The target is an alpha/beta-type spore protein from Bacillota, and the sequence used here may cover only one domain of it.

Target sequence: MSRRNRLINPKAEQAMDHLKYEVAKDLGLDDDIRDRGFGEMTTREVGKIGGNMVKKMITIAEEQMANR

The site is mostly helical. It comprises an acidic stretch beside a pair of leucines, a short loop, and a helix rich in glycines and basic residues. The binder is an antibody Fv.

Starting design: VH: QVQLVQSGAEVKKPGASVKVSCKGSGYTFTDYLIHWVRQAPGQRLEWIGEIVPVNGQAYYNQKFKGRVTLTVDISASTAYMELSSLRSEDTAVYYCAREDLRNIESSYFDVWGQGTLVTVSS VL: DVVMTQSPLSLPVTPGEPASISCRSSQSLVTSNGYNLLNWYLQKPGQSPQLLIYGASNRASGVPDRFSGSGSGTDFTLKISRVEAEDVGVYYCMQTRSDPATFGQGTKVEIK

In silico complex, binder last:
Amino acid sequence: MSRRNRLINPKAEQAMDHLKYEVAKDLGLDDDIRDRGFGEMTTREVGKIGGNMVKKMITIAEEQMANR
Amino acid sequence: QVQLVQSGAEVKKPGASVKVSCKGSGYTFTDYLIHWVRQAPGQRLEWIGEIVPVNGQAYYNQKFKGRVTLTVDISASTAYMELSSLRSEDTAVYYCAREDLRNIESSYFDVWGQGTLVTVSS
Amino acid sequence: DVVMTQSPLSLPVTPGEPASISCRSSQSLVTSNGYNLLNWYLQKPGQSPQLLIYGASNRASGVPDRFSGSGSGTDFTLKISRVEAEDVGVYYCMQTRSDPATFGQGTKVEIK
């Protein structure tokens, strides 16, 4: 397994875990994760979760900047 | 119009490396994964790997792990596949293809590049 | 790896007649949500593959309705109700349910 990036802020780590599950749920993968765990996911499933997490973070940041 | 445009044909000697580019246009590049697939003469299509441009992460068919590297340049809307330690068996047409990052219930490649012939000969 | 087996490998057809291509996978392609991750591509002579059918039965945008897909689990079929001259080429099934994604051998459709 490749080395995981470590978050500097522990509160951000918890938020990222919640976002990861939300993205997995939006992609219809939450039942698979519950039944099989993350280690059984295909590369496409893992890649989609990671990519959609970044997209959601960008959307959140853009909305905060627009609302100022 | 959505396009994936690949770099031109390459002729290489065994042991060399090749780097194929795949430029996307007509769509938001970071909304899609880029897959790489090859087809040797008379053989079936073979999946090499994928890269997620929005975060730069790549995933590989274990058959090619250690010889292939996938990268992106988001500012140029371009993906790259580099294959090292070339052998004659690597002679093939190499394709890039995109997959919508947001597909919830499906997984398919909707647009393909035109292909890049890589010939490995002594 | 999931093995994808197509039948027939060569399919000469008369224009206007139907054609049918079978694809069998060595493992089920159904997700927990009931989706079949089985796709069909056409590679016309000298061209890159183009998507015809995704999710076993959904036609891609711009694909004529003479193309239809069916099947579930491990057995899938692509049908062309009336073959036209522009339908010649090699048809591939592909699974994306399990790593690595894999393709069938291809079925060469040609006019006889």

The prefixes H: and L: mark the binder's heavy and light chains, and unprefixed residues belong to the target. Numbering runs sequentially along each chain. Each candidate is made from and compared with the template, the best design so far. All structures and effects on binding are computed, with none measured in the laboratory.

## Candidate 1: CDR-H3 and CDR-L3

Combining H:L101->W with L:A101->E is predicted to diminish binding sharply. In the template, H:L101 lies against K48 and G51 and hydrogen-bonds to N52 through its backbone, while L:A101 only grazes R44. The candidate has no reliable modelled pose. Tryptophan may be too bulky for this helix face, but the glutamate could also be responsible.

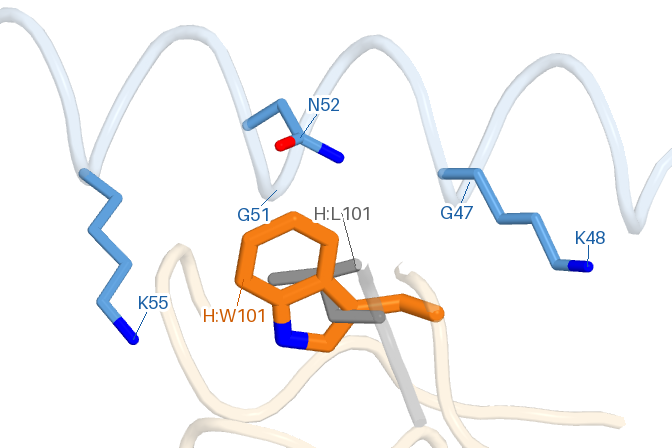
H:L101->W beside K48, G51 and N52, with the old side chain gray, the new one orange and target residues blue. Only one of the repeated predictions is pictured each time, with dashes for its possible hydrogen bonds; the description keeps to bonds found in a majority of the models.

## Candidate 2: Lysine in CDR-L1

L:N33->K is predicted to boost binding. The asparagine hydrogen-bonds to the backbone of G28, whereas the lysine rests against G28 and D31 and forms salt bridges with D30 and D31. A long, positive side chain plausibly complements this acidic patch. The candidate becomes the template.

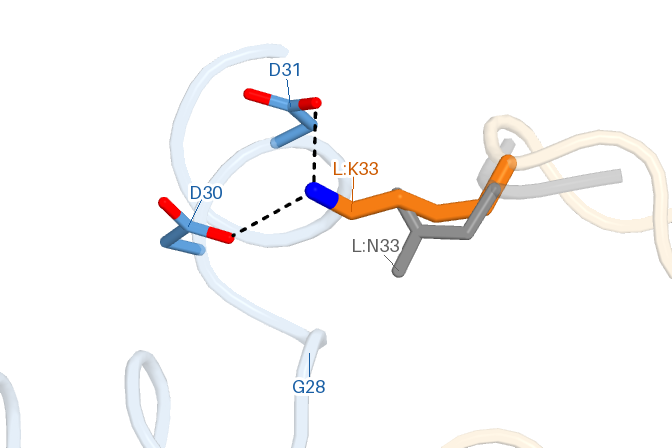
L:N33->K with G28, D30 and D31 of the target.

## Candidate 3: Tyrosine out, tyrosine in

The pair H:Y59->D and L:T96->Y comes out behind in the prediction. The H:Y59 ring in CDR-H2 covers T43, V46 and G47, and the L:T96 backbone in CDR-L3 bonds to R44. Aspartate may sacrifice that cover and the new tyrosine may crowd R44, though the modelled complex is too uncertain to confirm either.

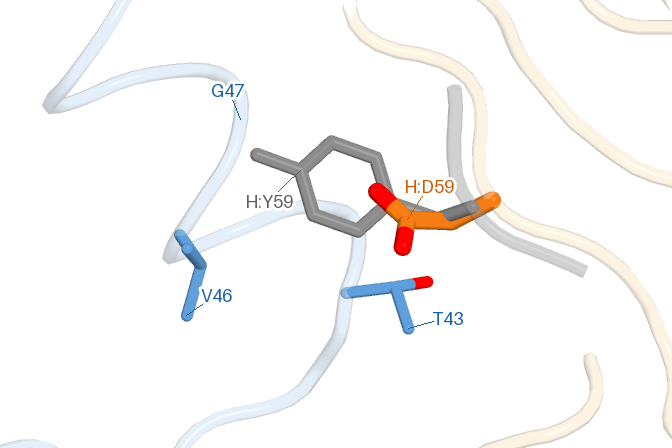
H:Y59->D near T43, V46 and G47.

## Candidate 4: Nonpolar side chains in CDR-H3

With H:R102->F and H:I104->V, the Fv is predicted to bind better. The arginine only brushes L27 and N52, while phenylalanine settles against N52 and K55. Valine keeps the isoleucine's contact with L27 and adds L29 and K48. Nearby, a backbone hydrogen bond to K48 passes from H:S106 to H:D100, and H:L101 loses its packing against N52.

Better nonpolar packing and less positive charge near the basic helix could both contribute. The mutations enter the template together.

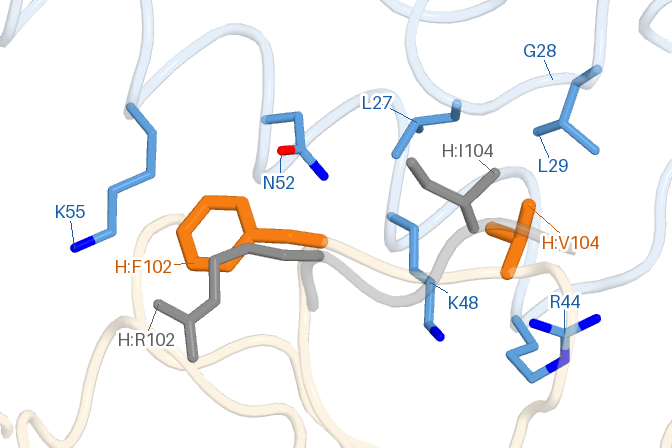
H:R102->F and H:I104->V among L27, L29, K48, N52 and K55.

## Candidate 5: Position 99 in both chains

Together, H:E99->A and L:D99->R are computed to be strongly unfavorable. H:E99 in CDR-H3 forms salt bridges with R44 and K48. L:D99 in CDR-L3 sits against T42 and T43, hydrogen-bonding to the backbone and side chain of T43. No dependable pose emerges, but removing these acids and adding an arginine probably suits the basic surface poorly.

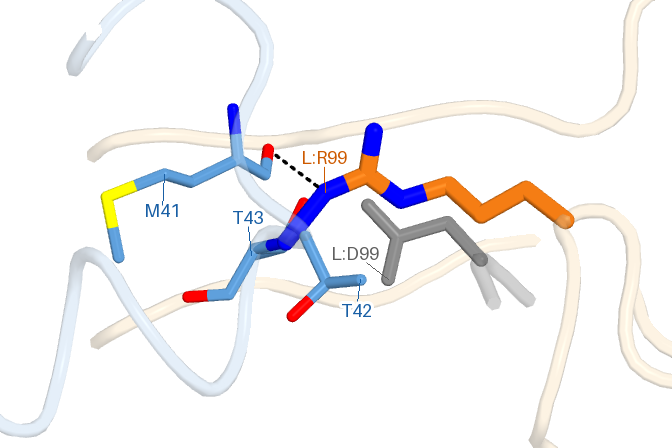
L:D99->R at M41, T42 and T43.

## Candidate 6: The heavy-chain periphery

H:N55->D with H:Y108->A comes out ahead in the prediction. Either residue at H:55, in CDR-H2, only skims G50, G51 and V54, and neither residue at H:108, in CDR-H3, holds a steady target contact. These local contacts do not explain the gain.

The effect may be indirect, since H:V104 gains a backbone hydrogen bond to R44, and L:S32 gains one to D32 along with packing against D31. Both mutations are carried forward.

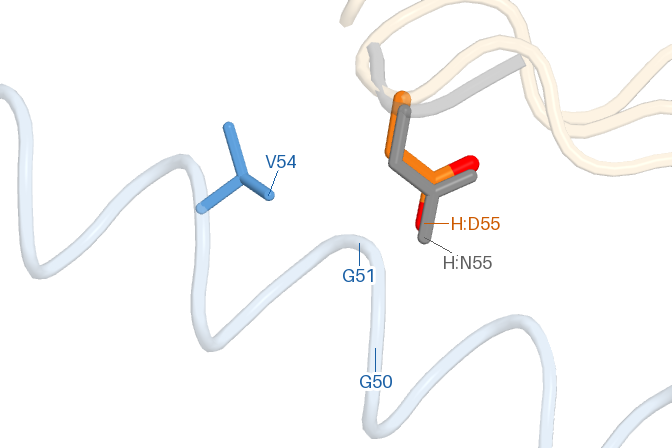
H:N55->D alongside G50, G51 and V54.

## Candidate 7: Arginine at H:107

H:S107->R alone is predicted to diminish binding greatly. This CDR-H3 serine hydrogen-bonds to R44 and K48. Arginine gives up those bonds and merely leans on R44, while H:E99 loses its own packing there. A large cation seems poorly suited to a position so close to the target's positive charges.

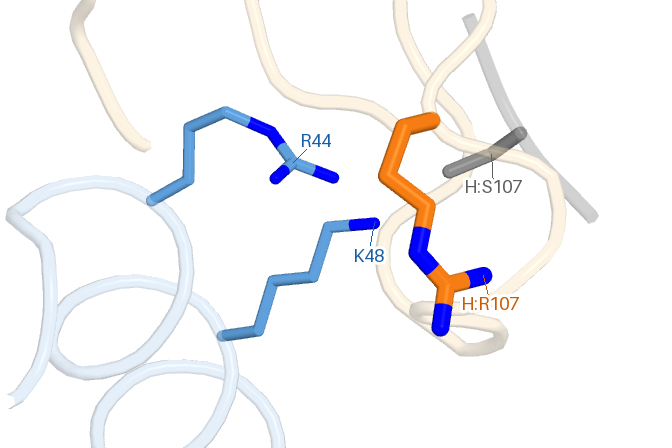
H:S107->R with R44 and K48.

## Candidate 8: Removing opposite charges

The candidate carrying H:E99->G and L:R97->Q is predicted to bind far worse. Glycine removes the acid that pairs with R44 and K48. In CDR-L3, glutamine would relieve the repulsion between L:R97 and R36 but also forfeit a salt bridge to D32. The candidate cannot be placed reliably, so its new contacts are unknown.

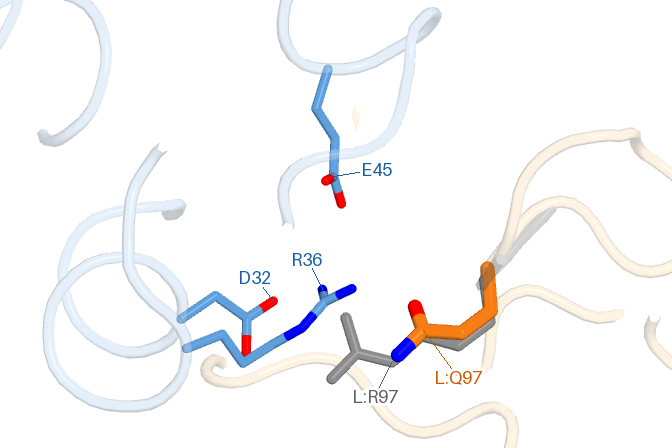
L:R97->Q laid onto the template's pose, near D32, R36 and E45.

## Candidate 9: CDR-H2 and CDR-L1

H:Y59->E plus L:S32->N falls far behind in the prediction. Glutamate still meets T43 but loses the ring's contacts with V46 and G47. Asparagine keeps the serine's packing against D32 and bond to D35, yet loses the D31 contact and hydrogen bonding to D32. L:R97 also stops packing against R36. Either mutation could account for the decline.

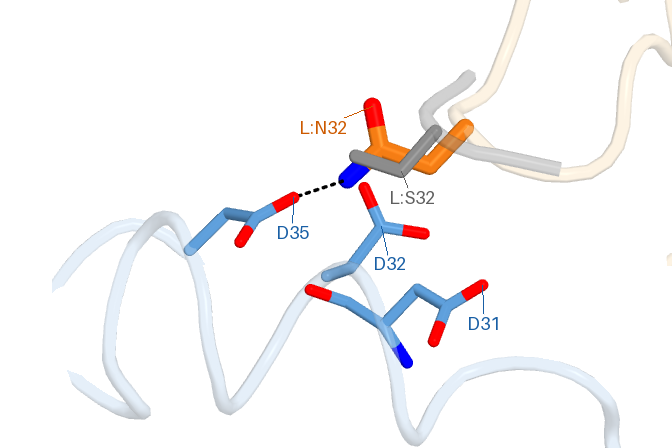
L:S32->N facing D31, D32 and D35.

## Candidate 10: Smaller side chains

Pairing H:L101->S with L:Y35->L is computed to be unfavorable. Serine preserves the backbone bond to N52 but loses the leucine's packing against K48, G51 and K55. Among other shifts, H:V54 loses contact with target V54. Neither residue at L:35 in CDR-L1 steadily engages the target, so the heavy-chain mutation is the likelier cause, though it is not tested alone.

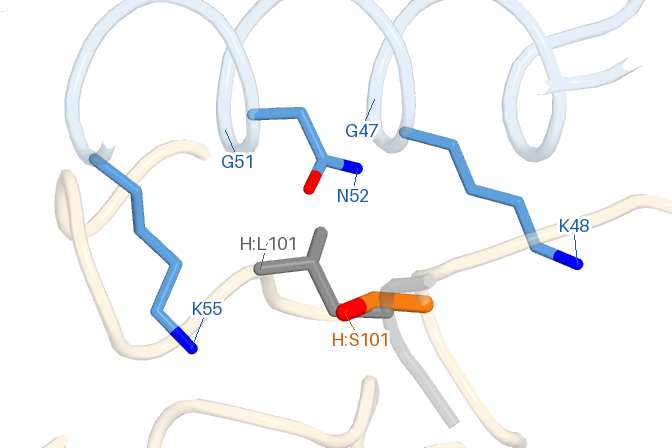
H:L101->S beside K48, G51, N52 and K55.

## Candidate 11: Threonines in CDR-H1 and CDR-L1

H:T30->Y and L:T31->H are jointly predicted to diminish binding. Tyrosine trades the threonine's hydrogen bond to K55 for a glancing contact. Histidine turns a marginal contact with D32 into hydrogen bonds with D32 and E45, but neighboring L:S32 loses its backbone bond to D32 and its bond to D35. The new interactions apparently fail to repay those lost.

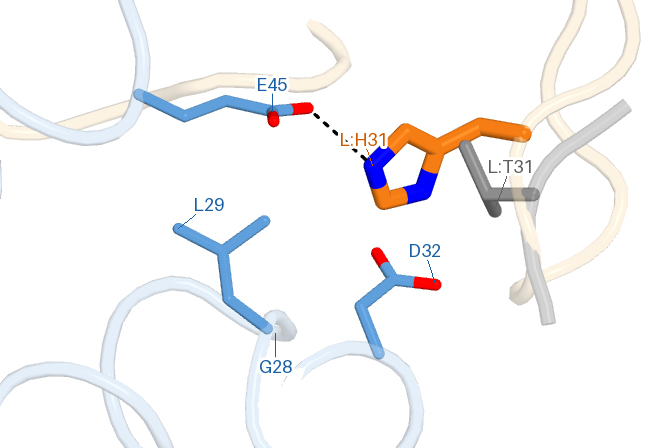
L:T31->H with G28, L29, D32 and E45.

## Candidate 12: Serine at H:99

With H:E99->S as its only mutation, the Fv is predicted to bind much worse. Short, neutral serine cannot reproduce the salt bridges to R44 and K48, and no trustworthy pose results. This isolates the importance of the glutamate and suggests that its loss also hurts candidates 5 and 8.

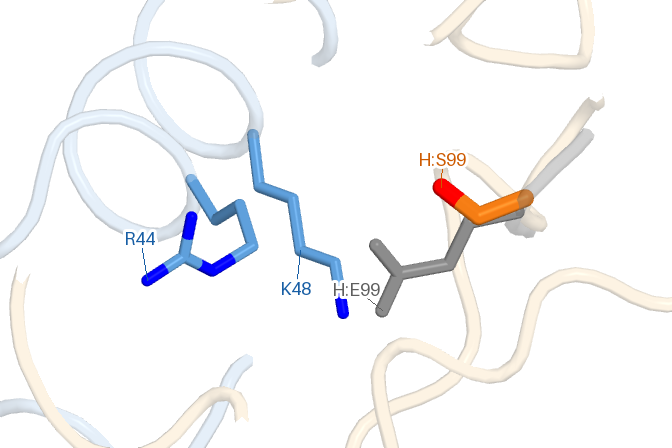
H:E99->S next to R44 and K48.

## Candidate 13: Larger nonpolar residues

The combination of H:S107->L and L:L37->F is computed to be highly unfavorable. Leucine loses the serine's bonds to R44 and K48 and finds no lasting contact. Position L:37 in CDR-L1 stays marginal to R44, while L:S32 loses its D31 contact and its bonds to D32. Read with candidate 7, this points to a preference for a small, polar residue at H:107.

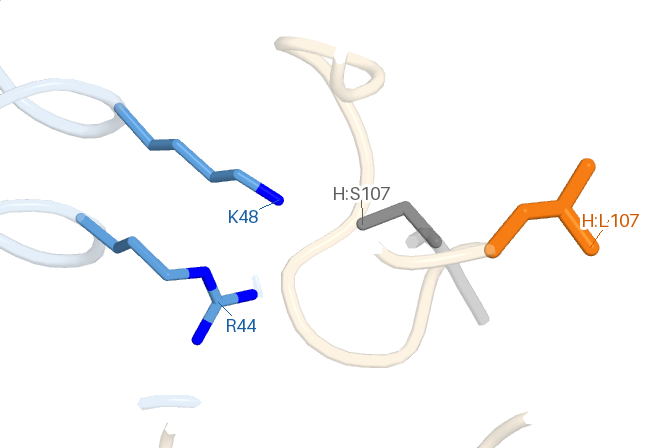
H:S107->L near R44 and K48.

## Candidate 14: Rings in the heavy chain

H:Q57->H with H:E99->W comes out far behind in the prediction. H:Q57 in CDR-H2 has no stable target contact in the template, whereas H:E99 pairs with R44 and K48. The new pose is uncertain, but aromatic bulk appears to be no substitute for negative charge.

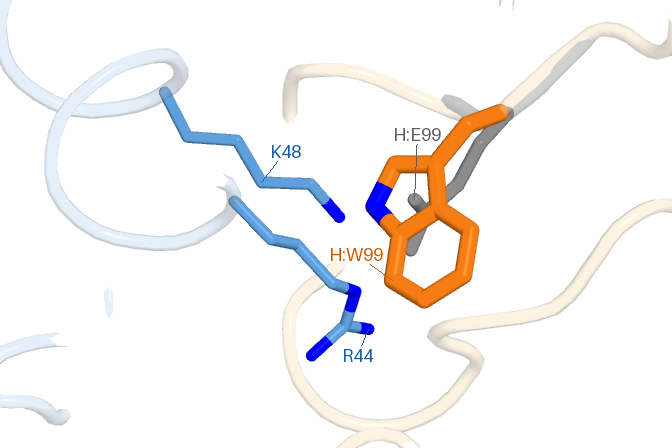
H:E99->W laid onto the template's pose, with R44 and K48.

## Candidate 15: Methionine in CDR-L3

On its own, L:D99->M is predicted to diminish binding severely. Methionine touches R44 and makes a backbone-to-backbone bond with T42, but the aspartate's hydrogen bonds to T43 disappear. H:E50 in CDR-H2 also lets go of T43 and the R44 backbone, forming a salt bridge with R44 instead. The polar network around T43 seems worth more than these replacements.

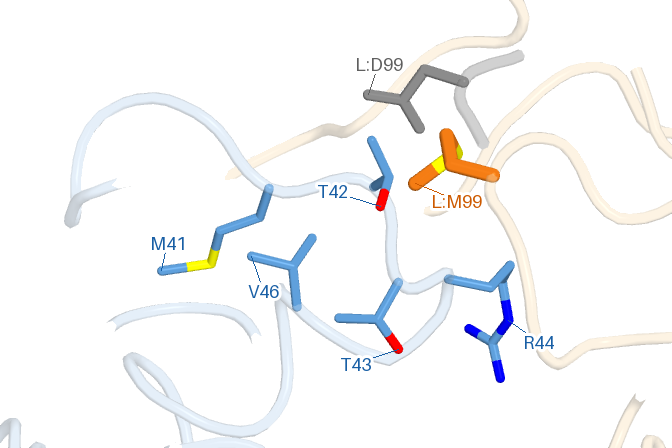
L:D99->M beside T42, T43 and R44.

## Candidate 16: CDR-H1 and CDR-H3

An Fv bearing H:T30->E and H:L101->H is predicted to bind far worse. Despite its complementary charge, glutamate hardly reaches K55, and the threonine's hydrogen bond is lost. Histidine still lies against K48 and G51 and adds hydrogen bonds to K48 and N52, but drops the leucine's K55 contact. Weaker engagement of K55, or the cost of burying a polar ring, may outweigh the added bonds.

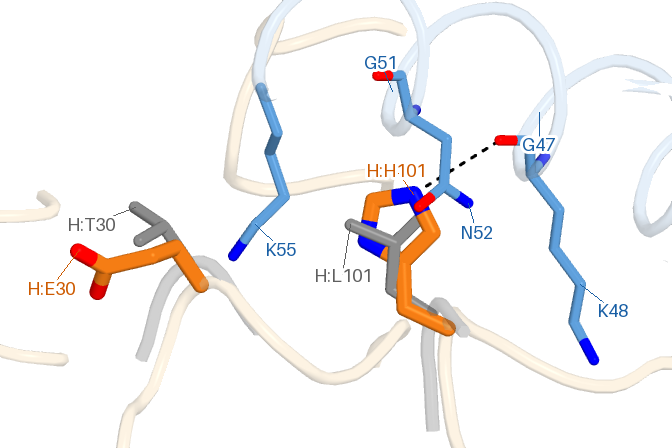
H:T30->E and H:L101->H with K48, G51, N52 and K55.

## Candidate 17: Revisiting H:104 and L:33

Restoring the starting residues through H:V104->I and L:K33->N is computed to be unfavorable. Isoleucine keeps the L29 contact and the backbone bond to R44, exchanging L27 for E45 and K48. Asparagine bonds to the G28 backbone but lacks the salt bridges to D30 and D31. Candidate 2 suggests that losing the lysine explains at least part of the result.

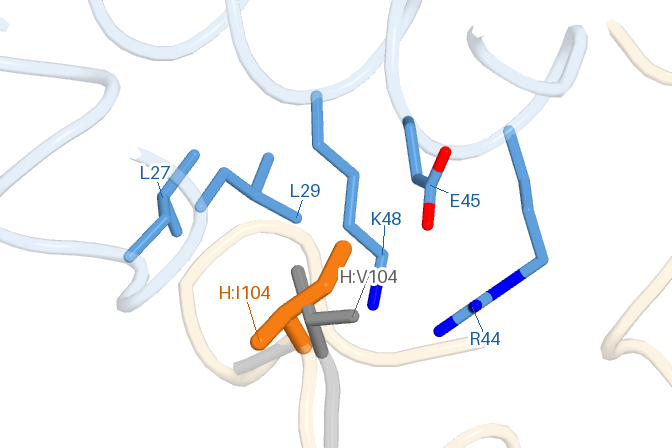
H:V104->I among L27, L29, R44, E45 and K48.

## Candidate 18: H:99 and L:35

H:E99->R together with L:Y35->F lands far behind in the prediction. L:Y35 has no steady target contact to lose, while arginine puts a positive charge where glutamate pairs with R44 and K48. No reliable pose is available, but the missing acid, possibly compounded by repulsion, is the likely cause.

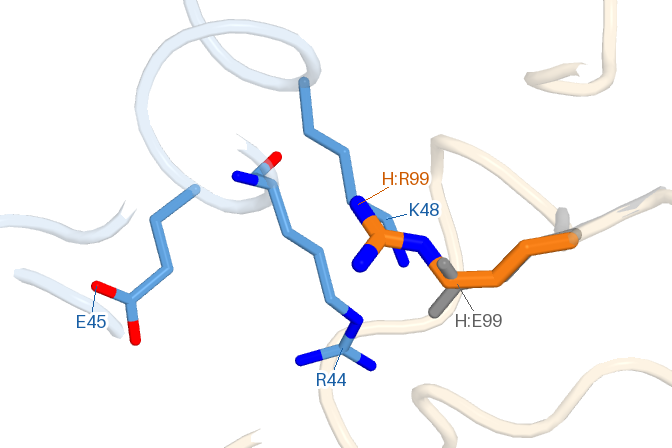
H:E99->R laid onto the template's pose, near R44, E45 and K48.

## The overall best and what the target wants

Candidate 6 is the best design, carrying L:N33->K, H:R102->F, H:I104->V, H:N55->D and H:Y108->A. It is predicted to bind far better than the starting design, and its interface is modelled with confidence.

Final design: VH: QVQLVQSGAEVKKPGASVKVSCKGSGYTFTDYLIHWVRQAPGQRLEWIGEIVPVDGQAYYNQKFKGRVTLTVDISASTAYMELSSLRSEDTAVYYCAREDLFNVESSAFDVWGQGTLVTVSS VL: DVVMTQSPLSLPVTPGEPASISCRSSQSLVTSKGYNLLNWYLQKPGQSPQLLIYGASNRASGVPDRFSGSGSGTDFTLKISRVEAEDVGVYYCMQTRSDPATFGQGTKVEIK

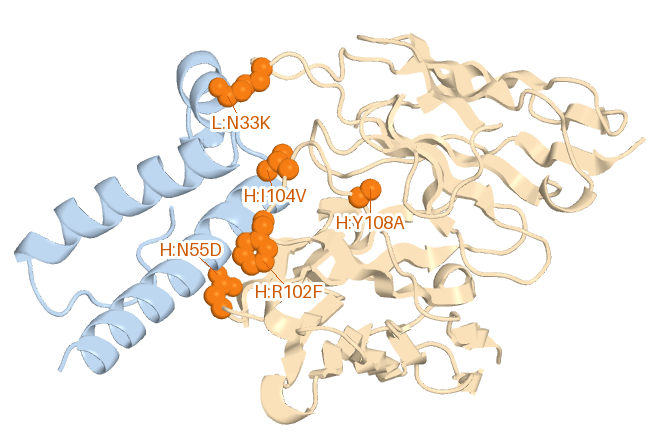
The whole final complex, with the target pale blue, the binder pale orange and side chains that differ from the start as orange spheres.

The predictions favor an interface centered on R44 and K48, met by glutamate at H:99 and a small hydrogen-bonding serine at H:107. They also favor aspartate at L:99, which joins H:E50 in holding T43, and lysine at L:33 opposite D30 and D31. Single mutations support the choices at H:99, H:107, L:99 and L:33.

Around this polar core, the favored side chains offer nonpolar surface: H:Y59 over V46 and G47, H:L101 over G51, H:F102 against N52 and K55, and H:V104 against L27 and L29. Small hydroxyl residues at H:30 and L:32 supply hydrogen bonds at the edges. These preferences come from paired mutations and are less certain, as are the separate roles of H:D55 and H:A108.

The predictions argue against removing the acid at H:99 or L:99, placing a bulky residue at H:107, or replacing H:Y59 or H:L101 with polar side chains. They also caution against adding hydrogen bonds at the expense of contacts already in place.